The target is a carrier domain-containing protein from Legionellaceae.

Target sequence: MLLERIQQTIGRIGLTDFPQDVHAQLEQGGLDSLMLALLIIELEREFKIKIPVMPLVKKHYESVATIEKYLIDLGAK

Starting nanobody, numbered sequentially along the chain: QVQLQESGGGLVQAGGSLRLSCTTSGFISSLLPLSWFRQAPGEEREFVGRIVVADGATRYADSVKGRFTISRDNAKNTFYLQMNSLKTEDTAVYYCAAYDLVDRQTYWGQGTQVTVSS

Structure prediction before any mutation:
């Protein structure tokens, strides 16, 4: 499931442990520019996709749920 | 492997102060974010604060801003959480965490208990 893999990726970079609420705001878990860069790198590796960063659209990373929607739109399986 | 050990927890009266330490050891090649989290019984682990090793930038959860300060001792593999104006709601097990670029994962300490009495 994409959600579980996204949650595990978030845990690996130390942004948050394992959020049960997939709508919780990741900014409350300390998402800043450094952590976002790490998250994007690890999501690309986990899902074997390229994530556009020019421009970087921060709203895609507000929660686990919005990340899932965005990754599906990018073709993640 | 990176190993982390928290210390400095204990019992403190509300309004008091406490300083936690996190000592990192092992083969550390590039630890970037150093973080504090806490977990009260029956709750999810919550972010407290983070320091970026490279530039010293800090970020804090809203619930602790202005009361907690993270610092690092450049001469030691140790970083600190200074907790002031403690409240009973700060009662939790406090964990330090460090991300290792080589392993591309976060290592956690075993935790230290902080209890704030009214």
């Amino acid at each position: 499931m994409l959600l579980e893999r996204i949650q595990q990726t978030i845990g690996r970079i130390g942004l948050t442990d394992f959020p049960q609420d997939v709508h919780a705001q990741l900014e409350q878990g300390g998402l800043d520019s450094l952590m976002l860069a790490l998250l994007i790198i690890e999501l690309e590796r986990e899902f074997k996709i390229k994530i556009p960063v020019m421009p970087l659209v921060k709203k895609h990373y507000e929660s686990v749920a919005t990340i899932e929607k965005y990754l599906i739109d990018l073709g993640a399986k | 492997q990176v190993q982390l050990q928290e210390s400095g927890g204990g019992l403190v009266q509300a309004g008091g102060s406490l300083r936690l330490s996190c000592t990192t050891s092992g083969f550390i090649s590039s630890l970037l974010p150093l973080s504090w989290f806490r977990q009260a019984p029956g709750e999810e682990r919550e972010f407290v604060g983070r320091i970026v090793v490279a530039d010293g930038a800090t970020r804090y959860a809203d619930s602790v801003k202005g009361r907690f300060t993270i610092s690092r001792d450049n001469a030691k593999n140790t970083f600190y959480l200074q907790m002031n104006s403690l409240k009973t709601e700060d009662t939790a097990v406090y964990y330090c965490a460090a991300y290792d670029l080589v392993d591309r994962q976060t290592y956690w300490g075993q935790g230290t208990q902080v209890t704030v009495s009214s």

All structures and binding outcomes here are computed predictions, not measurements.

Q: What does Pro33→Phe do in the binder's CDR1?

A: It is predicted to strengthen binding greatly, and this mutant becomes the running best. Proline rests against target Leu34, whereas phenylalanine meets target Met35 and Leu38, probably covering that hydrophobic helical surface better. Elsewhere, binder Glu44 gains a hydrogen bond to the target's Asp21 backbone and binder Trp108 meets target Asp17, while binder Arg59 loses its hydrogen bond to the target's Glu27 backbone.

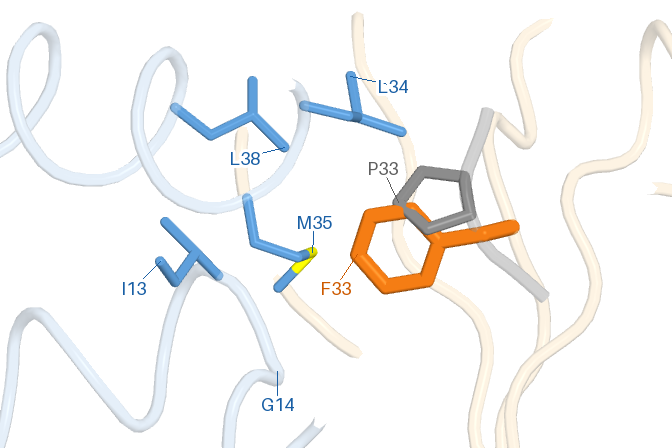
Pro33→Phe, with the old side chain gray, the new one orange, and target residues including Leu34, Met35 and Leu38 blue. Only one of the repeated predictions is pictured each time, with dashes for its possible hydrogen bonds; some don't hold up in repeat predictions, and the text doesn't count them.

Q: How does Asp103→Glu fare in CDR3?

A: It is expected to hurt badly. Asp103 has no stable target contact, yet the mutant cannot be placed reliably on the target. The contacts do not explain why a slightly longer acid matters so much.

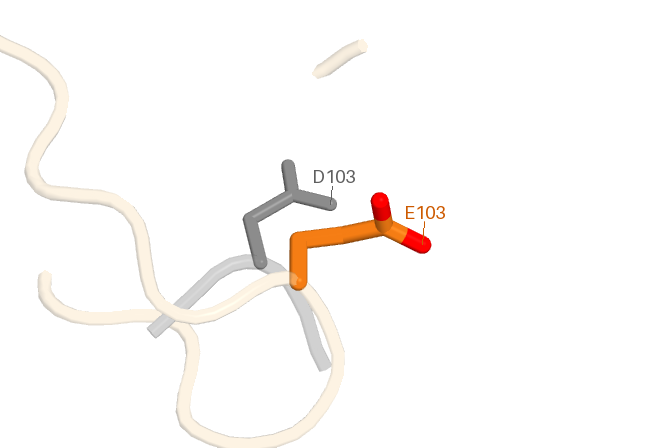
Asp103→Glu overlaid on the earlier pose, with no target residue close enough to draw.

Q: What about Ser35→Gly in CDR1 with Arg50→Asn and Arg59→Gly in CDR2?

A: Binding is predicted to weaken sharply. In the running best, Ser35 grazes target Gly14, Arg50 hydrogen-bonds to the target backbone at Gly14 and Gly29 and leans on Met35, and Arg59 touches target Gly30. The mutant has no dependable pose, perhaps because shorter side chains cannot reach those partners.

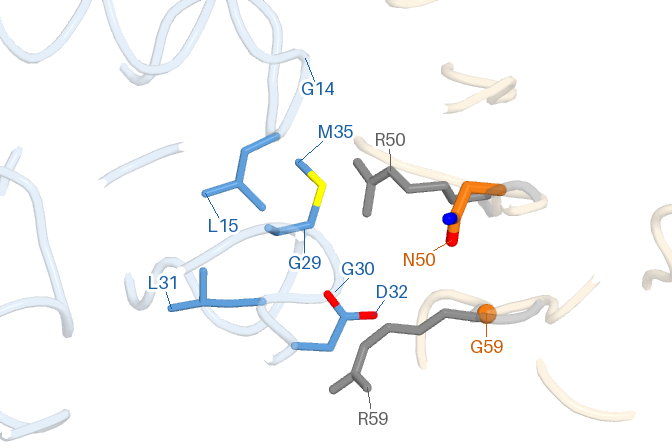
Arg50→Asn and Arg59→Gly on the earlier pose, near target Gly14, Gly29, Gly30 and Met35.

Q: What follows from Val53→Ala in CDR2 and Thr106→Glu in CDR3?

A: The pair is predicted to be very harmful. Val53 makes no lasting contact, but Thr106 lies against target Gly14 and hydrogen-bonds to the backbone there and at target Arg12. A long, charged glutamate may fit poorly in so close a space, though neither edit is tested alone.

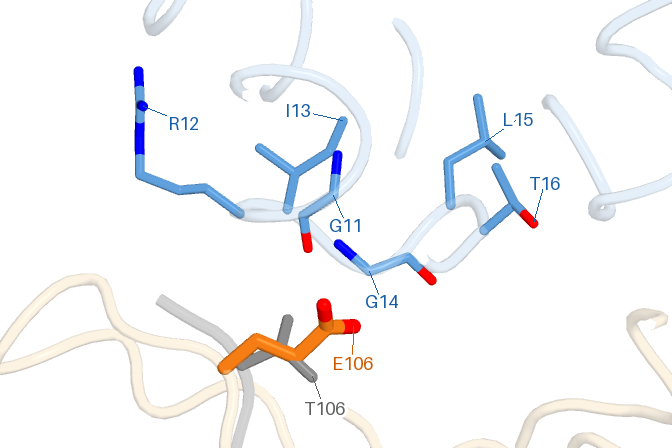
Thr106→Glu on the earlier pose, beside target Arg12, Ile13 and Gly14.

Q: Suppose the binder takes Arg50→Gln, Arg59→Lys and, in CDR3, Gln105→Arg?

A: This is expected to hurt greatly. Gln105 only brushes target Arg12, so the arginines it accompanies are likelier causes. Glutamine keeps polarity and lysine keeps charge, but neither reproduces arginine's flat guanidinium group, which may suit the backbone around target Gly29 and Gly30.

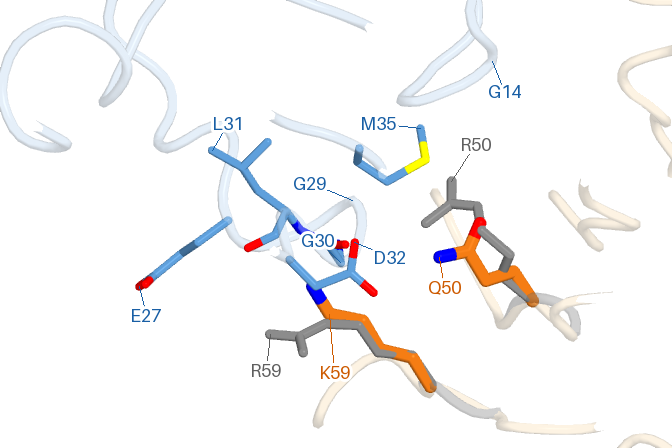
Arg50→Gln and Arg59→Lys on the earlier pose, near target Gly29, Gly30 and Asp32.

Q: How do Arg50→Tyr and the CDR3 edit Tyr99→Asp fare together?

A: They are predicted to weaken binding severely. Tyr99 normally sits against target Arg12, Ile13 and Leu38. Aspartate would bring charge to that largely nonpolar contact, while tyrosine at 50 may miss arginine's hydrogen bonds. Either could explain why no convincing complex emerges.

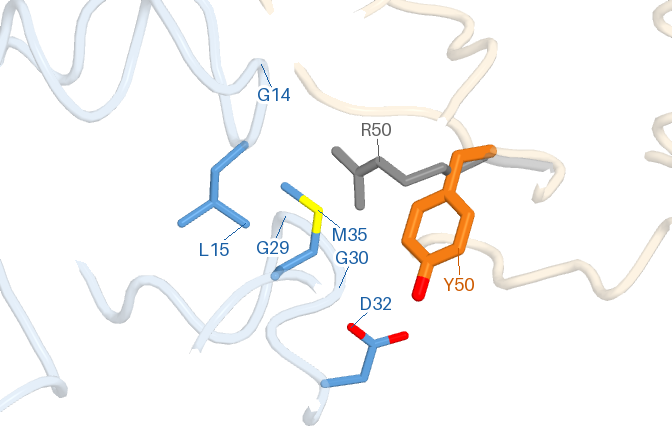
Arg50→Tyr on the earlier pose, facing target Gly14, Gly29 and Met35.

Q: What happens with Gln105→Pro and Thr106→Val, neighbors in CDR3?

A: The mutant is predicted to bind far more weakly. Valine resembles threonine in shape but lacks its hydrogen-bonding hydroxyl. Proline restricts the backbone and could disturb the main-chain hydrogen bond between binder Thr106 and target Arg12.

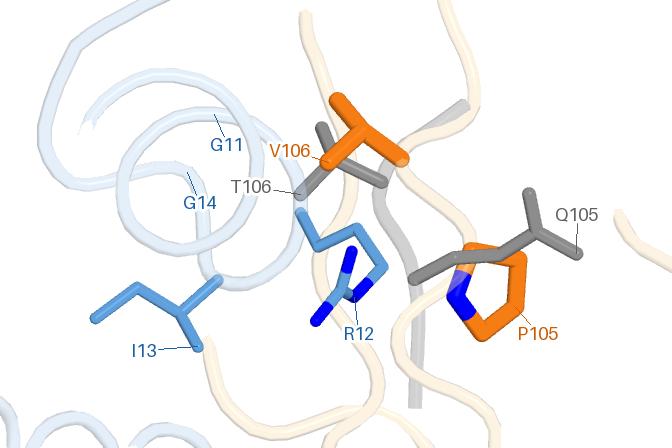
Thr106→Val and Gln105→Pro on the earlier pose, along target Gly11 to Gly14.

Q: And Leu31→Ile and Phe33→Ala in CDR1, together with Thr106→Ala?

A: These edits are expected to hurt substantially. Binder Leu31 has no regular partner, but the alanines remove both the ring against target Met35 and Leu38 and the hydroxyl near target Gly14. Both losses may contribute.

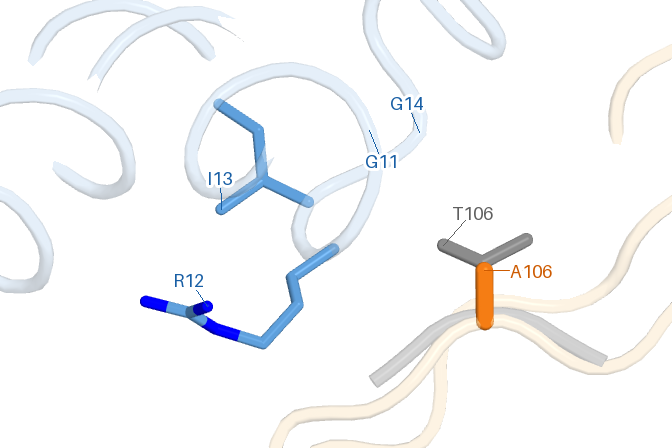
Thr106→Ala on the earlier pose, beside target Arg12 and Gly14.

Q: What do Arg50→Gly and Val52→Phe do in CDR2?

A: Together they are predicted to be highly harmful. Glycine has no side chain to reach the target backbone as Arg50 does. Val52 makes only glancing contact with target Leu34, and a larger hydrophobic group there evidently does not rescue the mutant.

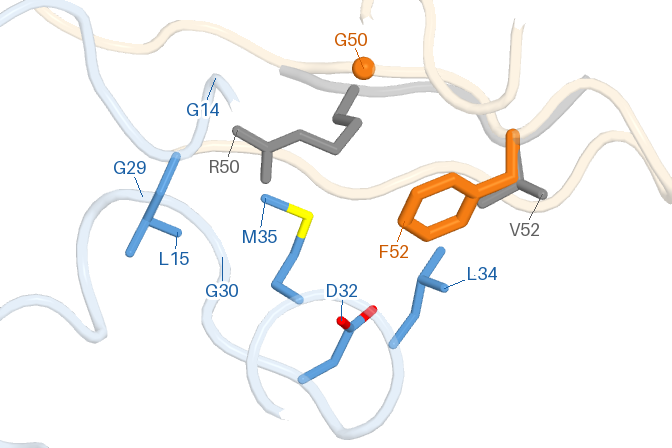
Arg50→Gly and Val52→Phe on the earlier pose, near target Gly29, Leu34 and Met35.

Q: What does Arg59→Leu do alone?

A: It is predicted to weaken binding greatly. Arg59's contact with target Gly30 looks modest, yet leucine leaves the binder without a reliable placement. A long, positive side chain may suit this loop, which also carries target Asp32.

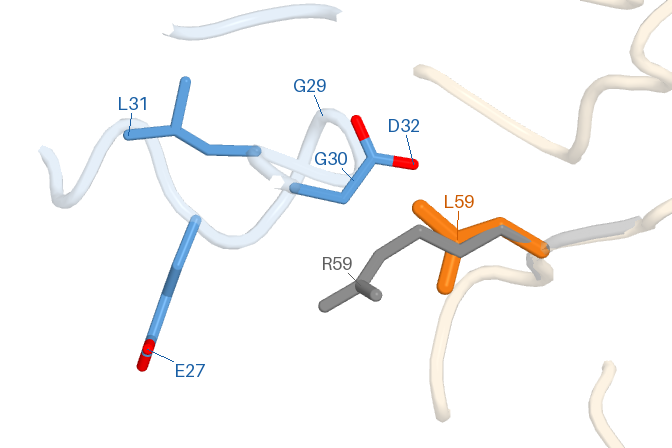
Arg59→Leu on the earlier pose, near target Glu27, Gly30 and Asp32.

Q: How does a mutant with Phe33→Leu, Arg50→Lys and Arg59→Gln compare?

A: The combination is expected to hurt badly. Leucine remains hydrophobic for target Met35 and Leu38, lysine remains positive, and glutamine can still donate hydrogen bonds. Broad chemical similarity seems insufficient at one or more of these positions.

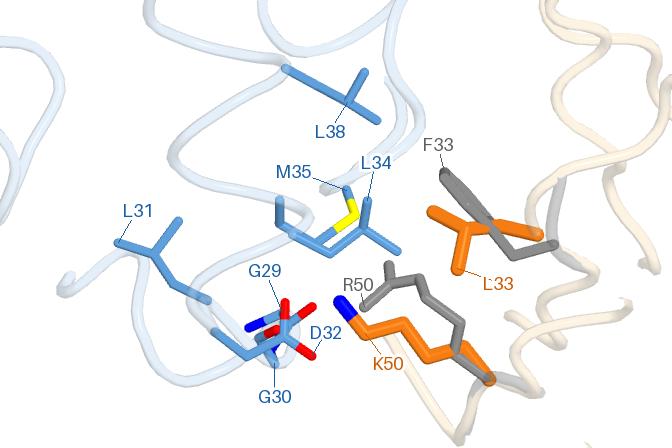
Arg50→Lys and Phe33→Leu on the earlier pose, with target Gly29, Met35 and Leu38.

Q: What about Phe33→Ile with Arg50→Met?

A: Predicted binding weakens steeply. Both replacements could in principle lie against target Met35, but isoleucine lacks the broad ring, and methionine cannot donate arginine's hydrogen bonds. Their separate costs are unknown.

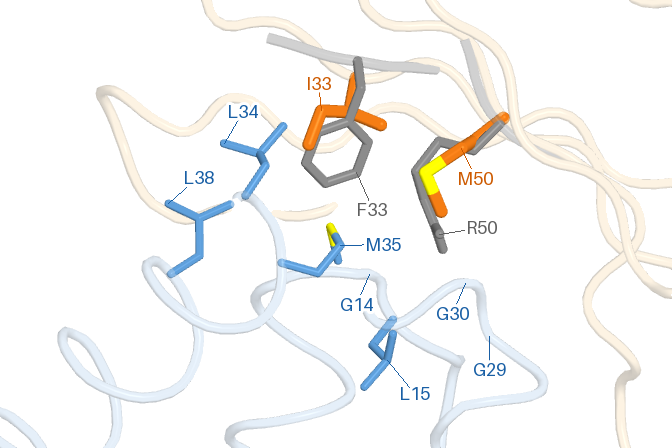
Arg50→Met and Phe33→Ile on the earlier pose, with target Gly14, Met35 and Leu38.

Q: Where do Phe33→Val, Arg59→Asn and Thr106→Asp lead?

A: They are predicted to be very harmful. The first two shorten side chains that reach target Met35, Leu38 and Gly30. The third would put a negative charge near the backbone oxygens of target Arg12 and Gly14, a plausible mismatch.

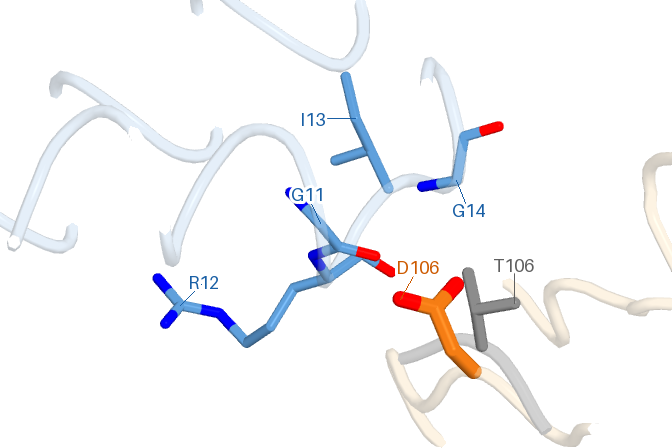
Thr106→Asp on the earlier pose, along target Gly11 to Gly14.

Q: What does the charge reversal Arg104→Asp do in CDR3?

A: It is expected to hurt greatly. Arg104 forms a salt bridge with target Glu42 while lying against the like-charged target Arg45. Aspartate might attract that arginine, but the mutant finds no trustworthy pose, suggesting that pairing with Glu42 matters more.

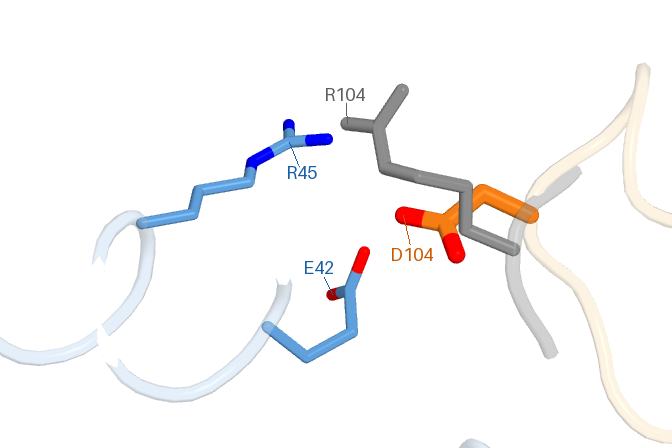
Arg104→Asp on the earlier pose, with target Glu42 and Arg45.

Q: Suppose CDR3 takes Tyr99→Ile, Arg104→Trp and Thr106→Gln?

A: Binding is predicted to weaken severely. The edits remove the ring against target Ile13 and Leu38, the charge that pairs with target Glu42, and the compact side chain beside target Gly14. No single loss can be blamed.

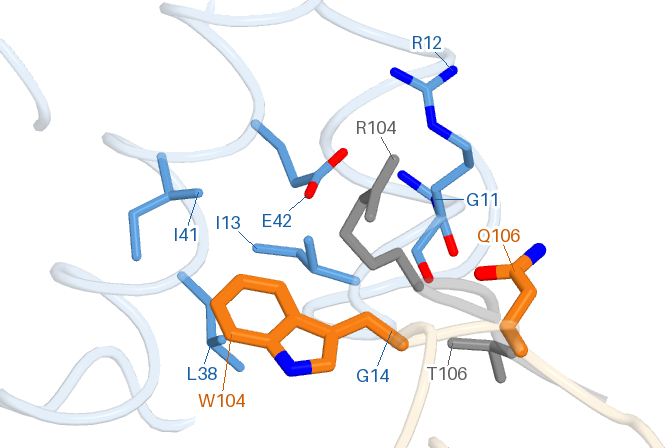
Arg104→Trp and Thr106→Gln on the earlier pose, near target Arg12, Gly14 and Glu42.

Q: What follows from Leu31→Ile, Ala57→Ser and Gln105→Asn, one in each CDR?

A: The trio is predicted to be helpful, and it joins Phe33 in the running best. Binder positions 31 and 57 have no persistent target contact before or after, and Asn105 brushes target Arg12 as glutamine does. The contacts neither explain the gain nor single out an edit.

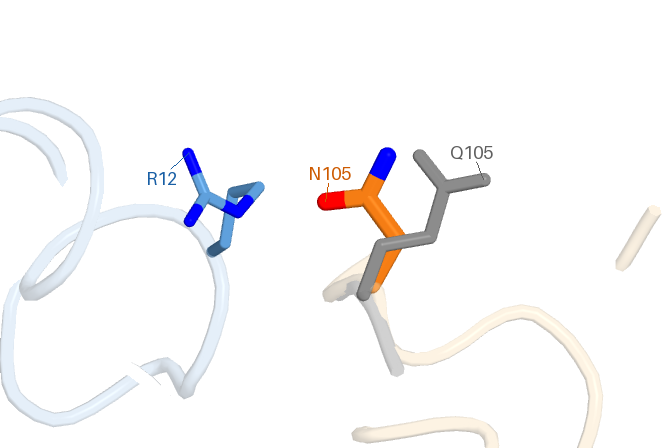
Gln105→Asn beside target Arg12.

Q: How do Ala54→Arg in CDR2 and Asp103→Leu in CDR3 fare?

A: They are predicted to strengthen binding, and both are carried into the running best. Neither position touches the target consistently, with old or new residues, so the cause is unclear. Position 103 accepts leucine in this company despite the earlier result with glutamate, so it need not be acidic.

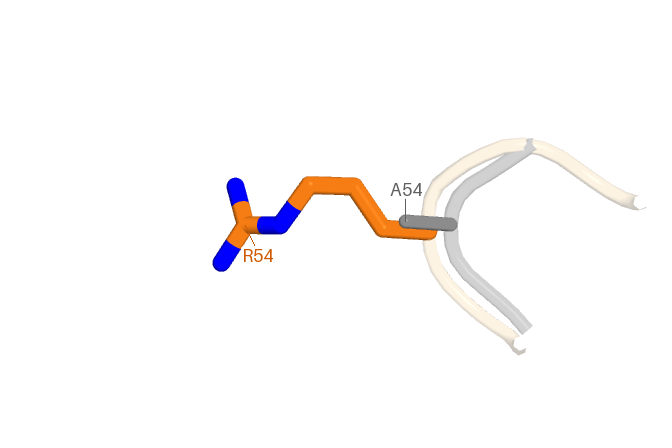
Ala54→Arg, with no target residue close enough to draw.

Q: What does Arg50→Leu do alone?

A: It is expected to hurt badly. In the running best, Arg50 now hydrogen-bonds to the target's Gly30 backbone, forms a salt bridge with target Asp32 and rests on target Met35. Leucine offers only nonpolar contact, and the loss of a settled pose suggests that arginine's reach and polar interactions matter.

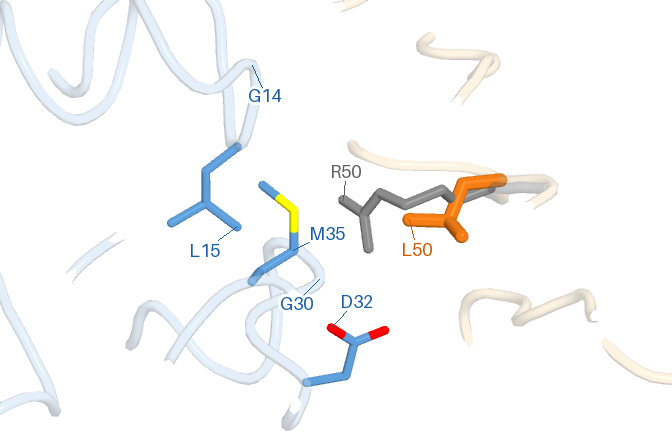
Arg50→Leu on the earlier pose, near target Gly30, Asp32 and Met35.

Q: What happens with Arg59→Tyr, Tyr99→Arg and Asn105→Phe?

A: This set is predicted to be very harmful. Beforehand, Arg59 lies against target Asp32, Tyr99 covers target Arg12, Ile13 and Leu38, and Asn105 skims target Arg12. Removing positive charge near an aspartate and adding it near an arginine could both be unfavorable, although the mutant's pose is too uncertain to tell.

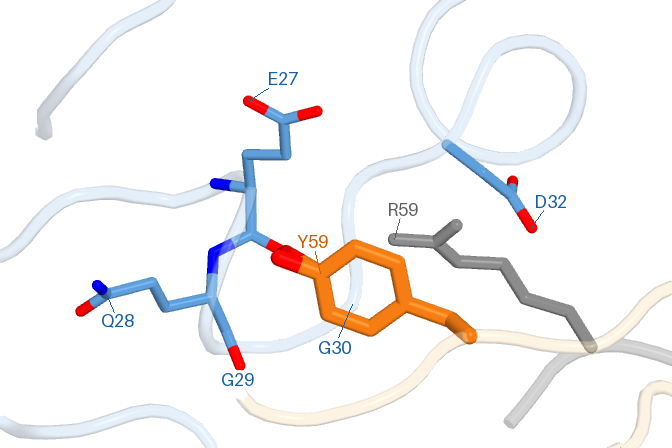
Arg59→Tyr near target Glu27, Gly30 and Asp32.

The best design overall carries Leu31→Ile, Pro33→Phe, Ala54→Arg, Ala57→Ser, Asp103→Leu and Gln105→Asn. It is predicted to bind far more strongly than the starting nanobody, with a confidently modelled interface.

Final sequence: QVQLQESGGGLVQAGGSLRLSCTTSGFISSILFLSWFRQAPGEEREFVGRIVVRDGSTRYADSVKGRFTISRDNAKNTFYLQMNSLKTEDTAVYYCAAYDLVLRNTYWGQGTQVTVSS

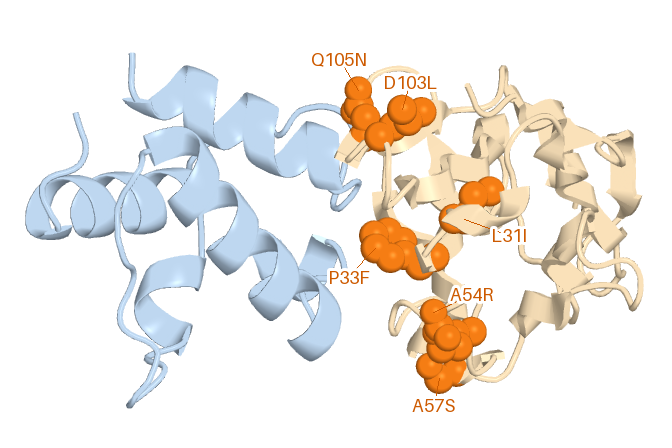
The final complex, with the target pale blue, the binder pale orange, and side chains that differ from the start as orange spheres.

Against this target, the predictions favor aromatic cover for the hydrophobic surface: binder Phe33 on target Met35 and Leu38, and binder Tyr99 on target Arg12, Ile13 and Leu38. They favor arginine at binder positions 50 and 59, facing the target's Gly30 and Asp32 loop, and at 104, pairing with target Glu42. A small, hydrogen-bonding threonine at 106 appears to suit the target backbone from Arg12 to Gly14, though the evidence for positions 99 and 106 comes only from combined edits.

The best model also keeps the unedited framework contacts: Phe37 on target Leu15 and Thr16, Phe47 on target Gly29 and Gly30, Glu44 on target Gln20, Trp108 on target Thr16 and Asp17, and a salt bridge from binder Arg45 to target Asp17.

The predictions disfavor leucine at binder positions 50 or 59, aspartate at 104, glutamate at 103, and combinations that replace Phe33, Tyr99 or Thr106. Once Phe33 is in place, they favor keeping the contacting residues and varying those with little or no target contact, checking each change, since even these can be costly.